The binder covers a mostly helical surface on a globin from Capitella teleta, where hydrophobic side chains lie among charged and small polar ones, bordered by short stretches of loop. It is a 92-residue minibinder that meets this surface with its first two helices. All structures and outcomes here are computational predictions, with no experiment behind them.

Target sequence: MGLTTAQRAAIQNNWATVNSNMQEFADSLFMRYLSANPGDIQFFPKFASAGVGAQLRSNEAFQEQTLTVFKFLGEIVAKLNDLEAAGKMLNERVVTHKPRGITMAQFERLLDLLPRFLQENAGANGPCADAWRVAIANLMPFMRDAFAK

Starting binder: EAISAEELYDAAEALWFRKSRRLRALAGSADSELGPRAERLRRRLRRLIENAFDLLVERREGGASPRADARLAAFLREYREFRREYRELVRQ

Each round mutates the best design so far, initially the starting binder, and is compared with it.

Round 1 tries R18N, and the design ranks lower. Neither arginine nor asparagine at this position on the binder's first helix keeps steady contact with the target. Binder Glu13 loses its contact with target Phe117, but the cause of the drop is unclear.

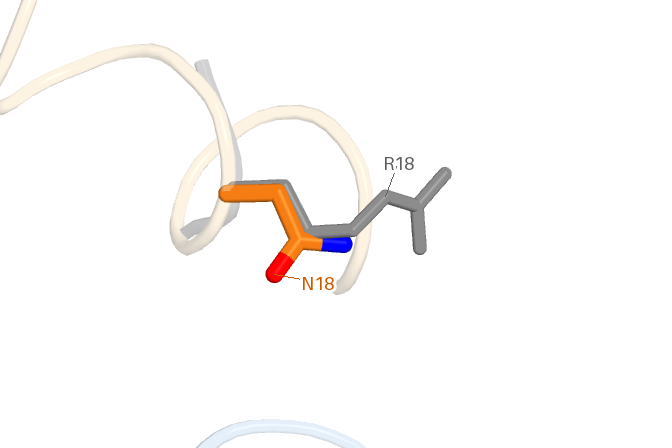
R18N has no target residue near enough to draw; close-ups show old side chains in gray, new ones in orange and target residues in blue. Each close-up shows one of several predicted models, with close polar atoms joined by dashes; only those that persist from model to model count as bonds in the text.

With Y9M+R21M+D54E in round 2, the modelled interface deteriorates sharply. Binder Tyr9 and Arg21, on the first helix, had hydrogen-bonded to target Arg57 and Ser20, and Asp54, on the second, to the backbone of target Ala54. Methionine cannot replace those polar groups and glutamate reaches farther than aspartate, but the variant has no reliable placement, so no single cause emerges.

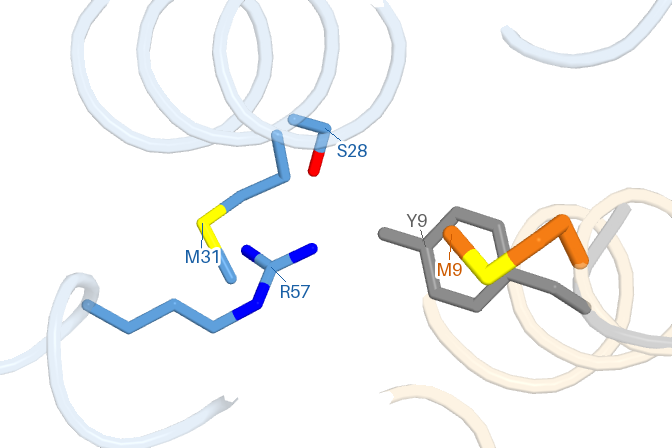
Y9M overlaid on the earlier pose, with target Ser28, Met31 and Arg57.

Round 3 makes F17L, which ranks about the same. On the first helix, leucine lies against target Glu24, Phe25, Ser28, Phe117 and Asn121 just as phenylalanine did, although binder Ala14 loses its backbone hydrogen bond to Asn121. This patch seems to accept a hydrophobic side chain without a ring. Phe17 stays.

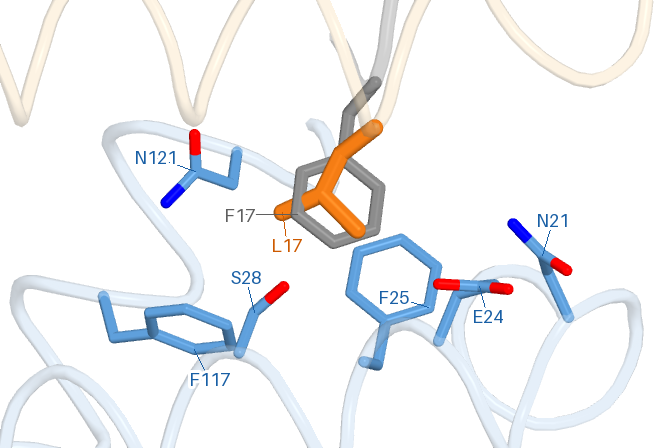
F17L among target Glu24, Phe25, Ser28, Phe117 and Asn121.

Y9F+R21D+F53Y, in round 4, ranks far lower. The binder loses the Tyr9 hydroxyl that bonded to target Arg57, reverses the charge at position 21, and adds a hydroxyl to Phe53, the second-helix ring resting on target Met31, Ser35 and the Val52–Ala54 loop. No dependable pose remains to show which change matters.

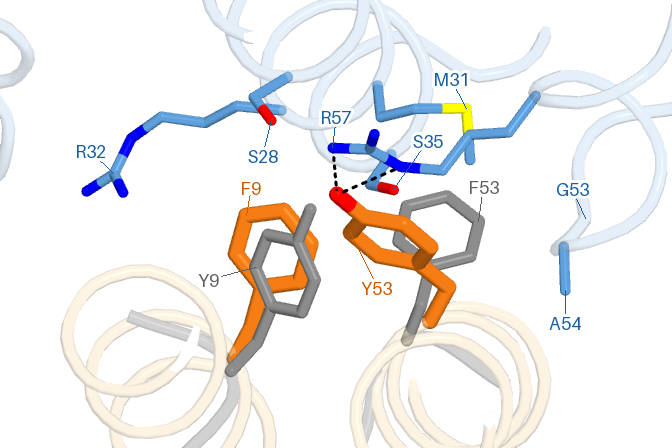
F53Y and Y9F near target Met31, Ser35, Ala54 and Arg57.

Round 5 introduces E6I+E13I+F53V, and the modelled interaction gets weaker. Binder Ile6 gains contact with target Arg32, but Ile13 touches only Ser28, whereas Glu13 also reached Phe117, Asn121 and, through a salt bridge, Arg32. Binder Val53 keeps Met31, Gly53 and Ala54 but no longer reaches Ser35 or Val52. The lost coverage may outweigh the gain.

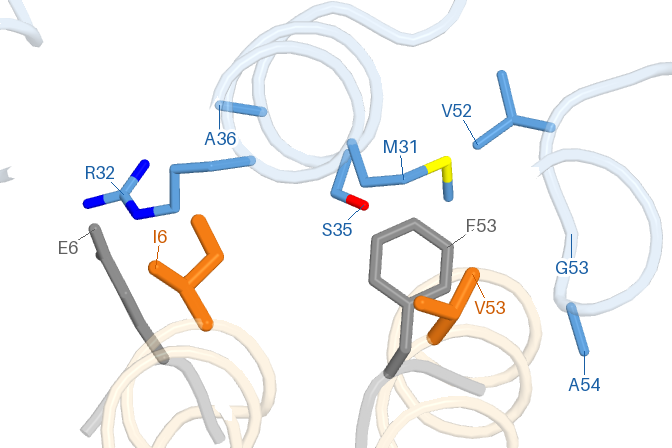
F53V and E6I beside target Met31, Arg32, Ser35 and the Val52–Ala54 loop.

After D10F+E13K+D54Y in round 6, the design is expected to be a much weaker binder. Binder Asp10 had formed salt bridges with target Arg32 and Arg116, and Glu13 with Arg32. Removing both acids and placing lysine near Arg32 plausibly turns attraction into repulsion, though Asp54 is also replaced and the complex cannot be modelled with confidence.

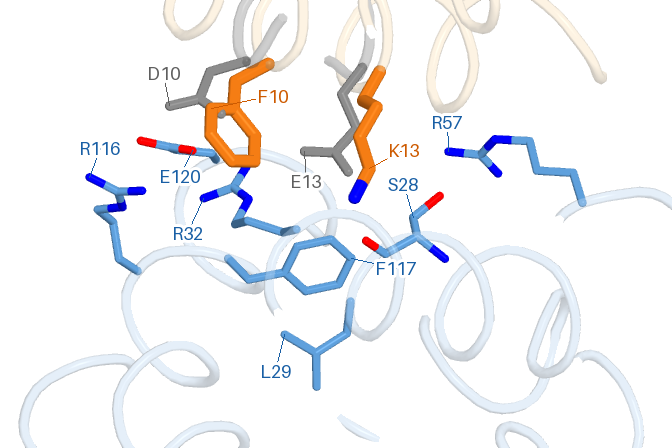
E13K and D10F overlaid on the earlier pose, near target Arg32, Arg116 and Phe117.

Round 7 tests F17K+F53N+R60W, which ranks far lower. Both of the binder's interface phenylalanines become polar, and tryptophan replaces the Arg60 that hydrogen-bonded to the backbone of target Ser35. Losing hydrophobic cover on both helices could explain why no clear binding arrangement appears.

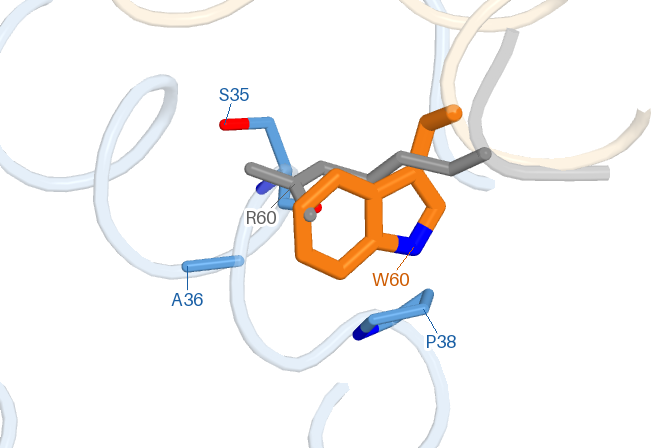
R60W overlaid on the earlier pose, beside target Ser35, Ala36 and Pro38.

In round 8, Y9H+E50R+D54N makes the modelled interface deteriorate greatly. Binder Glu50 and Asp54 had both rested against target Ala54, and Tyr9 had bonded to Arg57. The mutations shorten residue 9 and make the binder more positive near that arginine, which may be unfavorable, but the pose is too uncertain to tell.

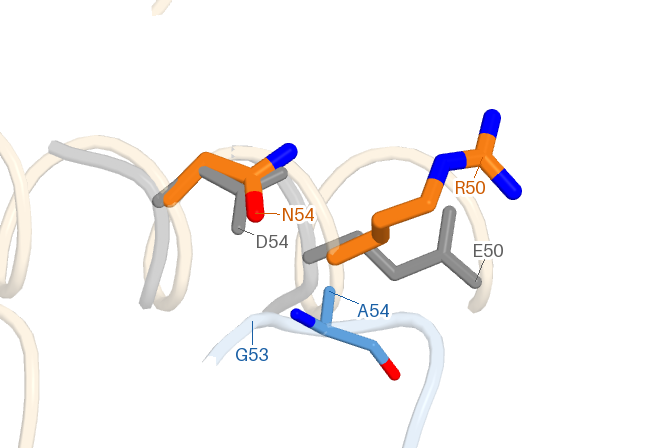
D54N and E50R overlaid on the earlier pose, next to target Gly53 and Ala54.

E13V+F53R+D54K follows in round 9, and the modelled interaction gets much weaker. The binder gives up the Glu13 salt bridge and the Phe53 ring, and presents new positive charges to the largely nonpolar area around target Met31 and Ala54. That looks like a poor match, although no trustworthy pose is available to confirm it.

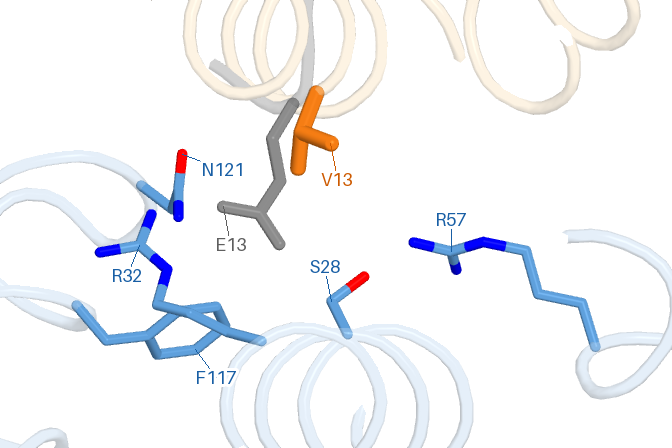
E13V overlaid on the earlier pose, with target Ser28, Arg32, Phe117 and Asn121.

Round 10 makes E13M alone, and the design ranks higher. Methionine only grazes target Ser28, Arg57 and Asn121, giving up glutamate's salt bridge to Arg32 and hydrogen bond to Asn121. Binder Tyr9 trades its bond to Arg57 for contact with Arg32, and Asp10 loses Arg116. These contacts do not readily explain the gain; perhaps a neutral side chain is less costly to bury here than a charged one. E13M is carried forward.

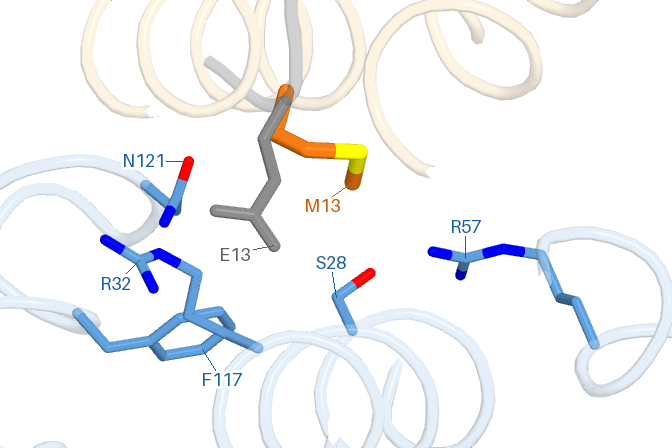
E13M among target Ser28, Arg32, Arg57, Phe117 and Asn121.

With A14L+F17L+L56F, round 11 ranks far lower. Side chains grow at binder Ala14, whose backbone bonded to target Asn121, and at Leu56, which touched Ser35. F17L was tolerated on the starting binder, so crowding from the other mutations is the likelier reason that the binder finds no settled position.

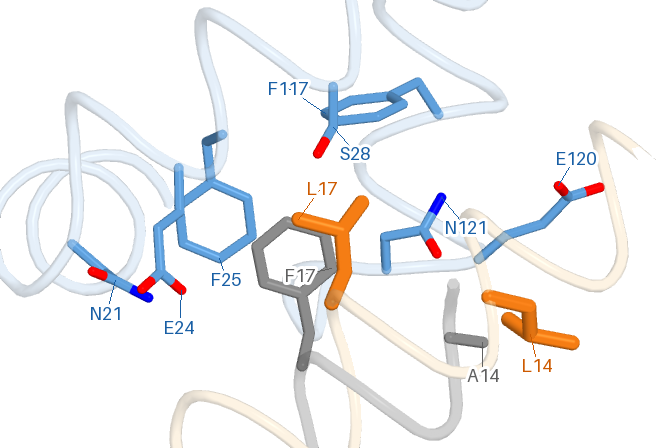
F17L and A14L near target Glu24, Phe25, Glu120 and Asn121.

Round 12 brings M13L+E50D+L56M, and the modelled interface improves. Binder Leu13 sits against target Ser28 and Asn121, which methionine only brushed. On the second helix, Asp50 keeps the contact with Ala54 and adds a salt bridge to Arg57, while Met56 lies against Arg32 instead of Ser35. Binder Arg46 also leaves target Glu24 for Arg57. Closer packing and the new charge pair may both help, but their shares cannot be separated. This becomes the best design so far.

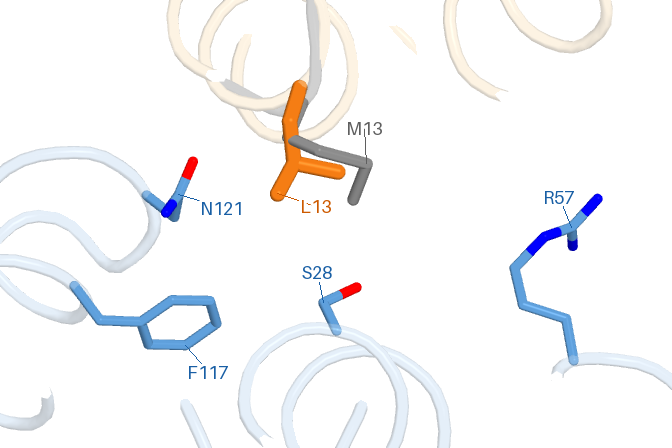
M13L with target Ser28, Arg57, Phe117 and Asn121.

A14F, in round 13, is expected to be a much weaker binder. The backbone hydrogen bond from binder Ala14 to target Asn121 disappears, the new ring merely skims Glu120 and Asn121, and binder Met56 loses Arg32. A small residue probably lets the first helix approach closely, which also fits the result with leucine in round 11.

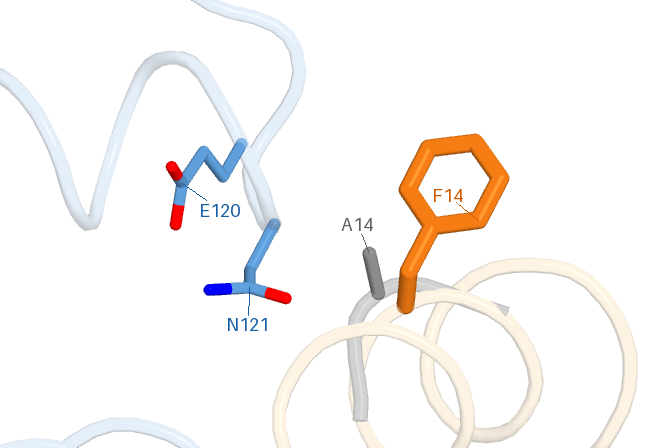
A14F beside target Glu120 and Asn121.

Round 14 applies E6D+L13F+F17Y, and the design ranks far lower. Binder Glu6 had only a slight contact with target Arg32, while Leu13 and Phe17 both lay against Ser28 and Asn121. Enlarging these neighbors together may overfill the space, though the model gives no firm pose to inspect.

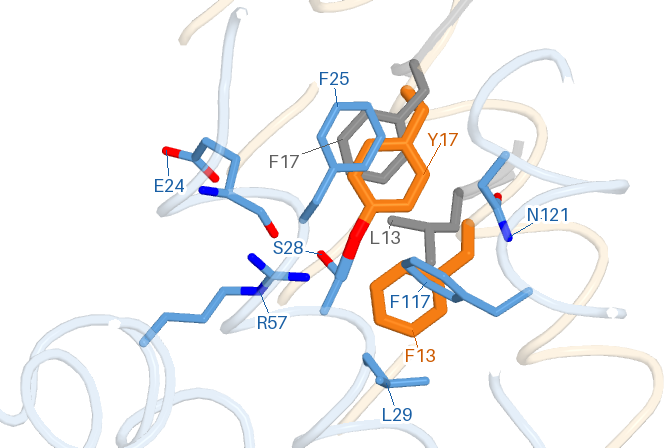
F17Y and L13F near target Glu24, Phe25, Ser28, Phe117 and Asn121.

For L13S+A14L+D54Y in round 15, the modelled interaction gets far weaker. Serine removes most of binder Leu13's hydrophobic surface, leucine adds bulk beside target Asn121, and tyrosine replaces the aspartate bonded to the backbone of target Ala54. Any of these could account for the lack of a credible complex.

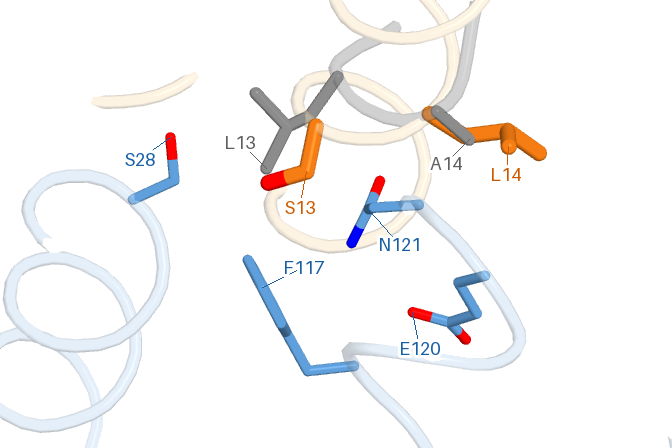
L13S and A14L overlaid on the earlier pose, with target Ser28, Phe117, Glu120 and Asn121.

Round 16 tries F53S, which ranks lower. Serine hydrogen-bonds to target Ser35 but abandons the ring's contacts with Met31 and the Val52–Ala54 loop. Binder Asp54 and Arg60 also lose their bonds to the target backbone. A small polar group seems a poor substitute for broad hydrophobic contact.

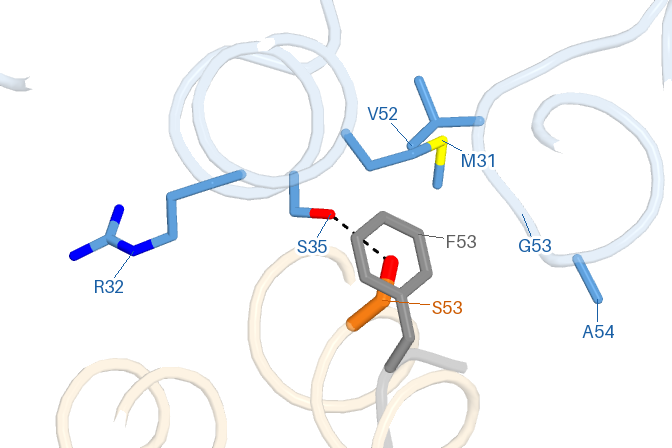
F53S facing target Met31, Ser35 and the Val52–Ala54 loop.

With L13F alone in round 17, the modelled interface deteriorates severely. Leucine had fitted against target Ser28 and Asn121, whereas phenylalanine leaves the binder without a reliable pose. The rigid ring is probably too bulky here, and this mutation could by itself account for round 14.

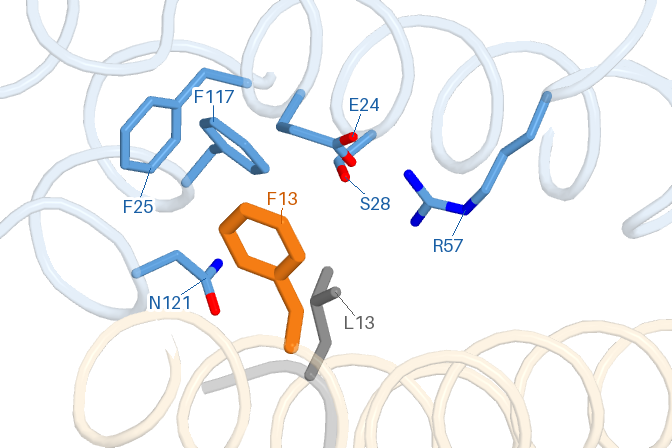
L13F among target Phe25, Ser28, Arg57, Phe117 and Asn121.

Round 18 makes F53Y, and the ranking is essentially unchanged. Tyrosine preserves the ring's contacts and adds a hydrogen bond to the backbone of target Met31, while binder Val57 gains contact with target Val52. Its tolerance here suggests that the other mutations drove the drop in round 4. Phe53 is retained.

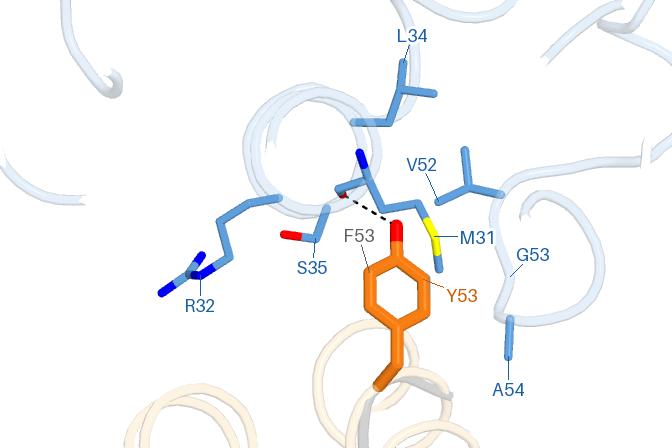
F53Y against target Met31, Ser35 and the Val52–Ala54 loop.

The best design overall comes from round 12 and differs from the start by E13L+E50D+L56M. It ranks far higher than the starting binder, and its interface is predicted with confidence.

Final binder: EAISAEELYDAALALWFRKSRRLRALAGSADSELGPRAERLRRRLRRLIDNAFDLMVERREGGASPRADARLAAFLREYREFRREYRELVRQ

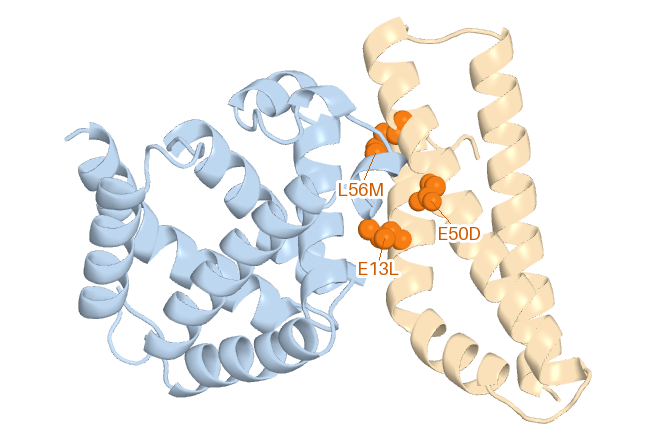
The final complex, with the target in pale blue, the binder in pale orange and side chains that differ from the start as orange spheres.

Against this target, the predictions favor a hydrophobic anchor on each contacting helix. Binder position 17 covers target Glu24, Phe25, Ser28 and Asn121 with phenylalanine, and leucine does about as well in the starting design. Position 53 suits phenylalanine or tyrosine, spanning Met31, Ser35 and the Val52–Ala54 loop. Near Ser28 and Asn121, size appears to matter: position 13 does best with leucine or methionine, and position 14 with a small alanine.

Around these, the favored design pairs binder Asp10 with target Arg32 and Asp50 with Arg57, rests Tyr9 and Met56 against Arg32, and hydrogen-bonds Trp16 to Glu24 and Asp54 and Arg60 to the target backbone. None of these is tested in isolation. The predictions argue against phenylalanine at 13 or 14 and a small side chain at 53. Less certainly, since the evidence comes from combined mutations, they also disfavor replacing binder acids with positive residues near the target's arginines and loop.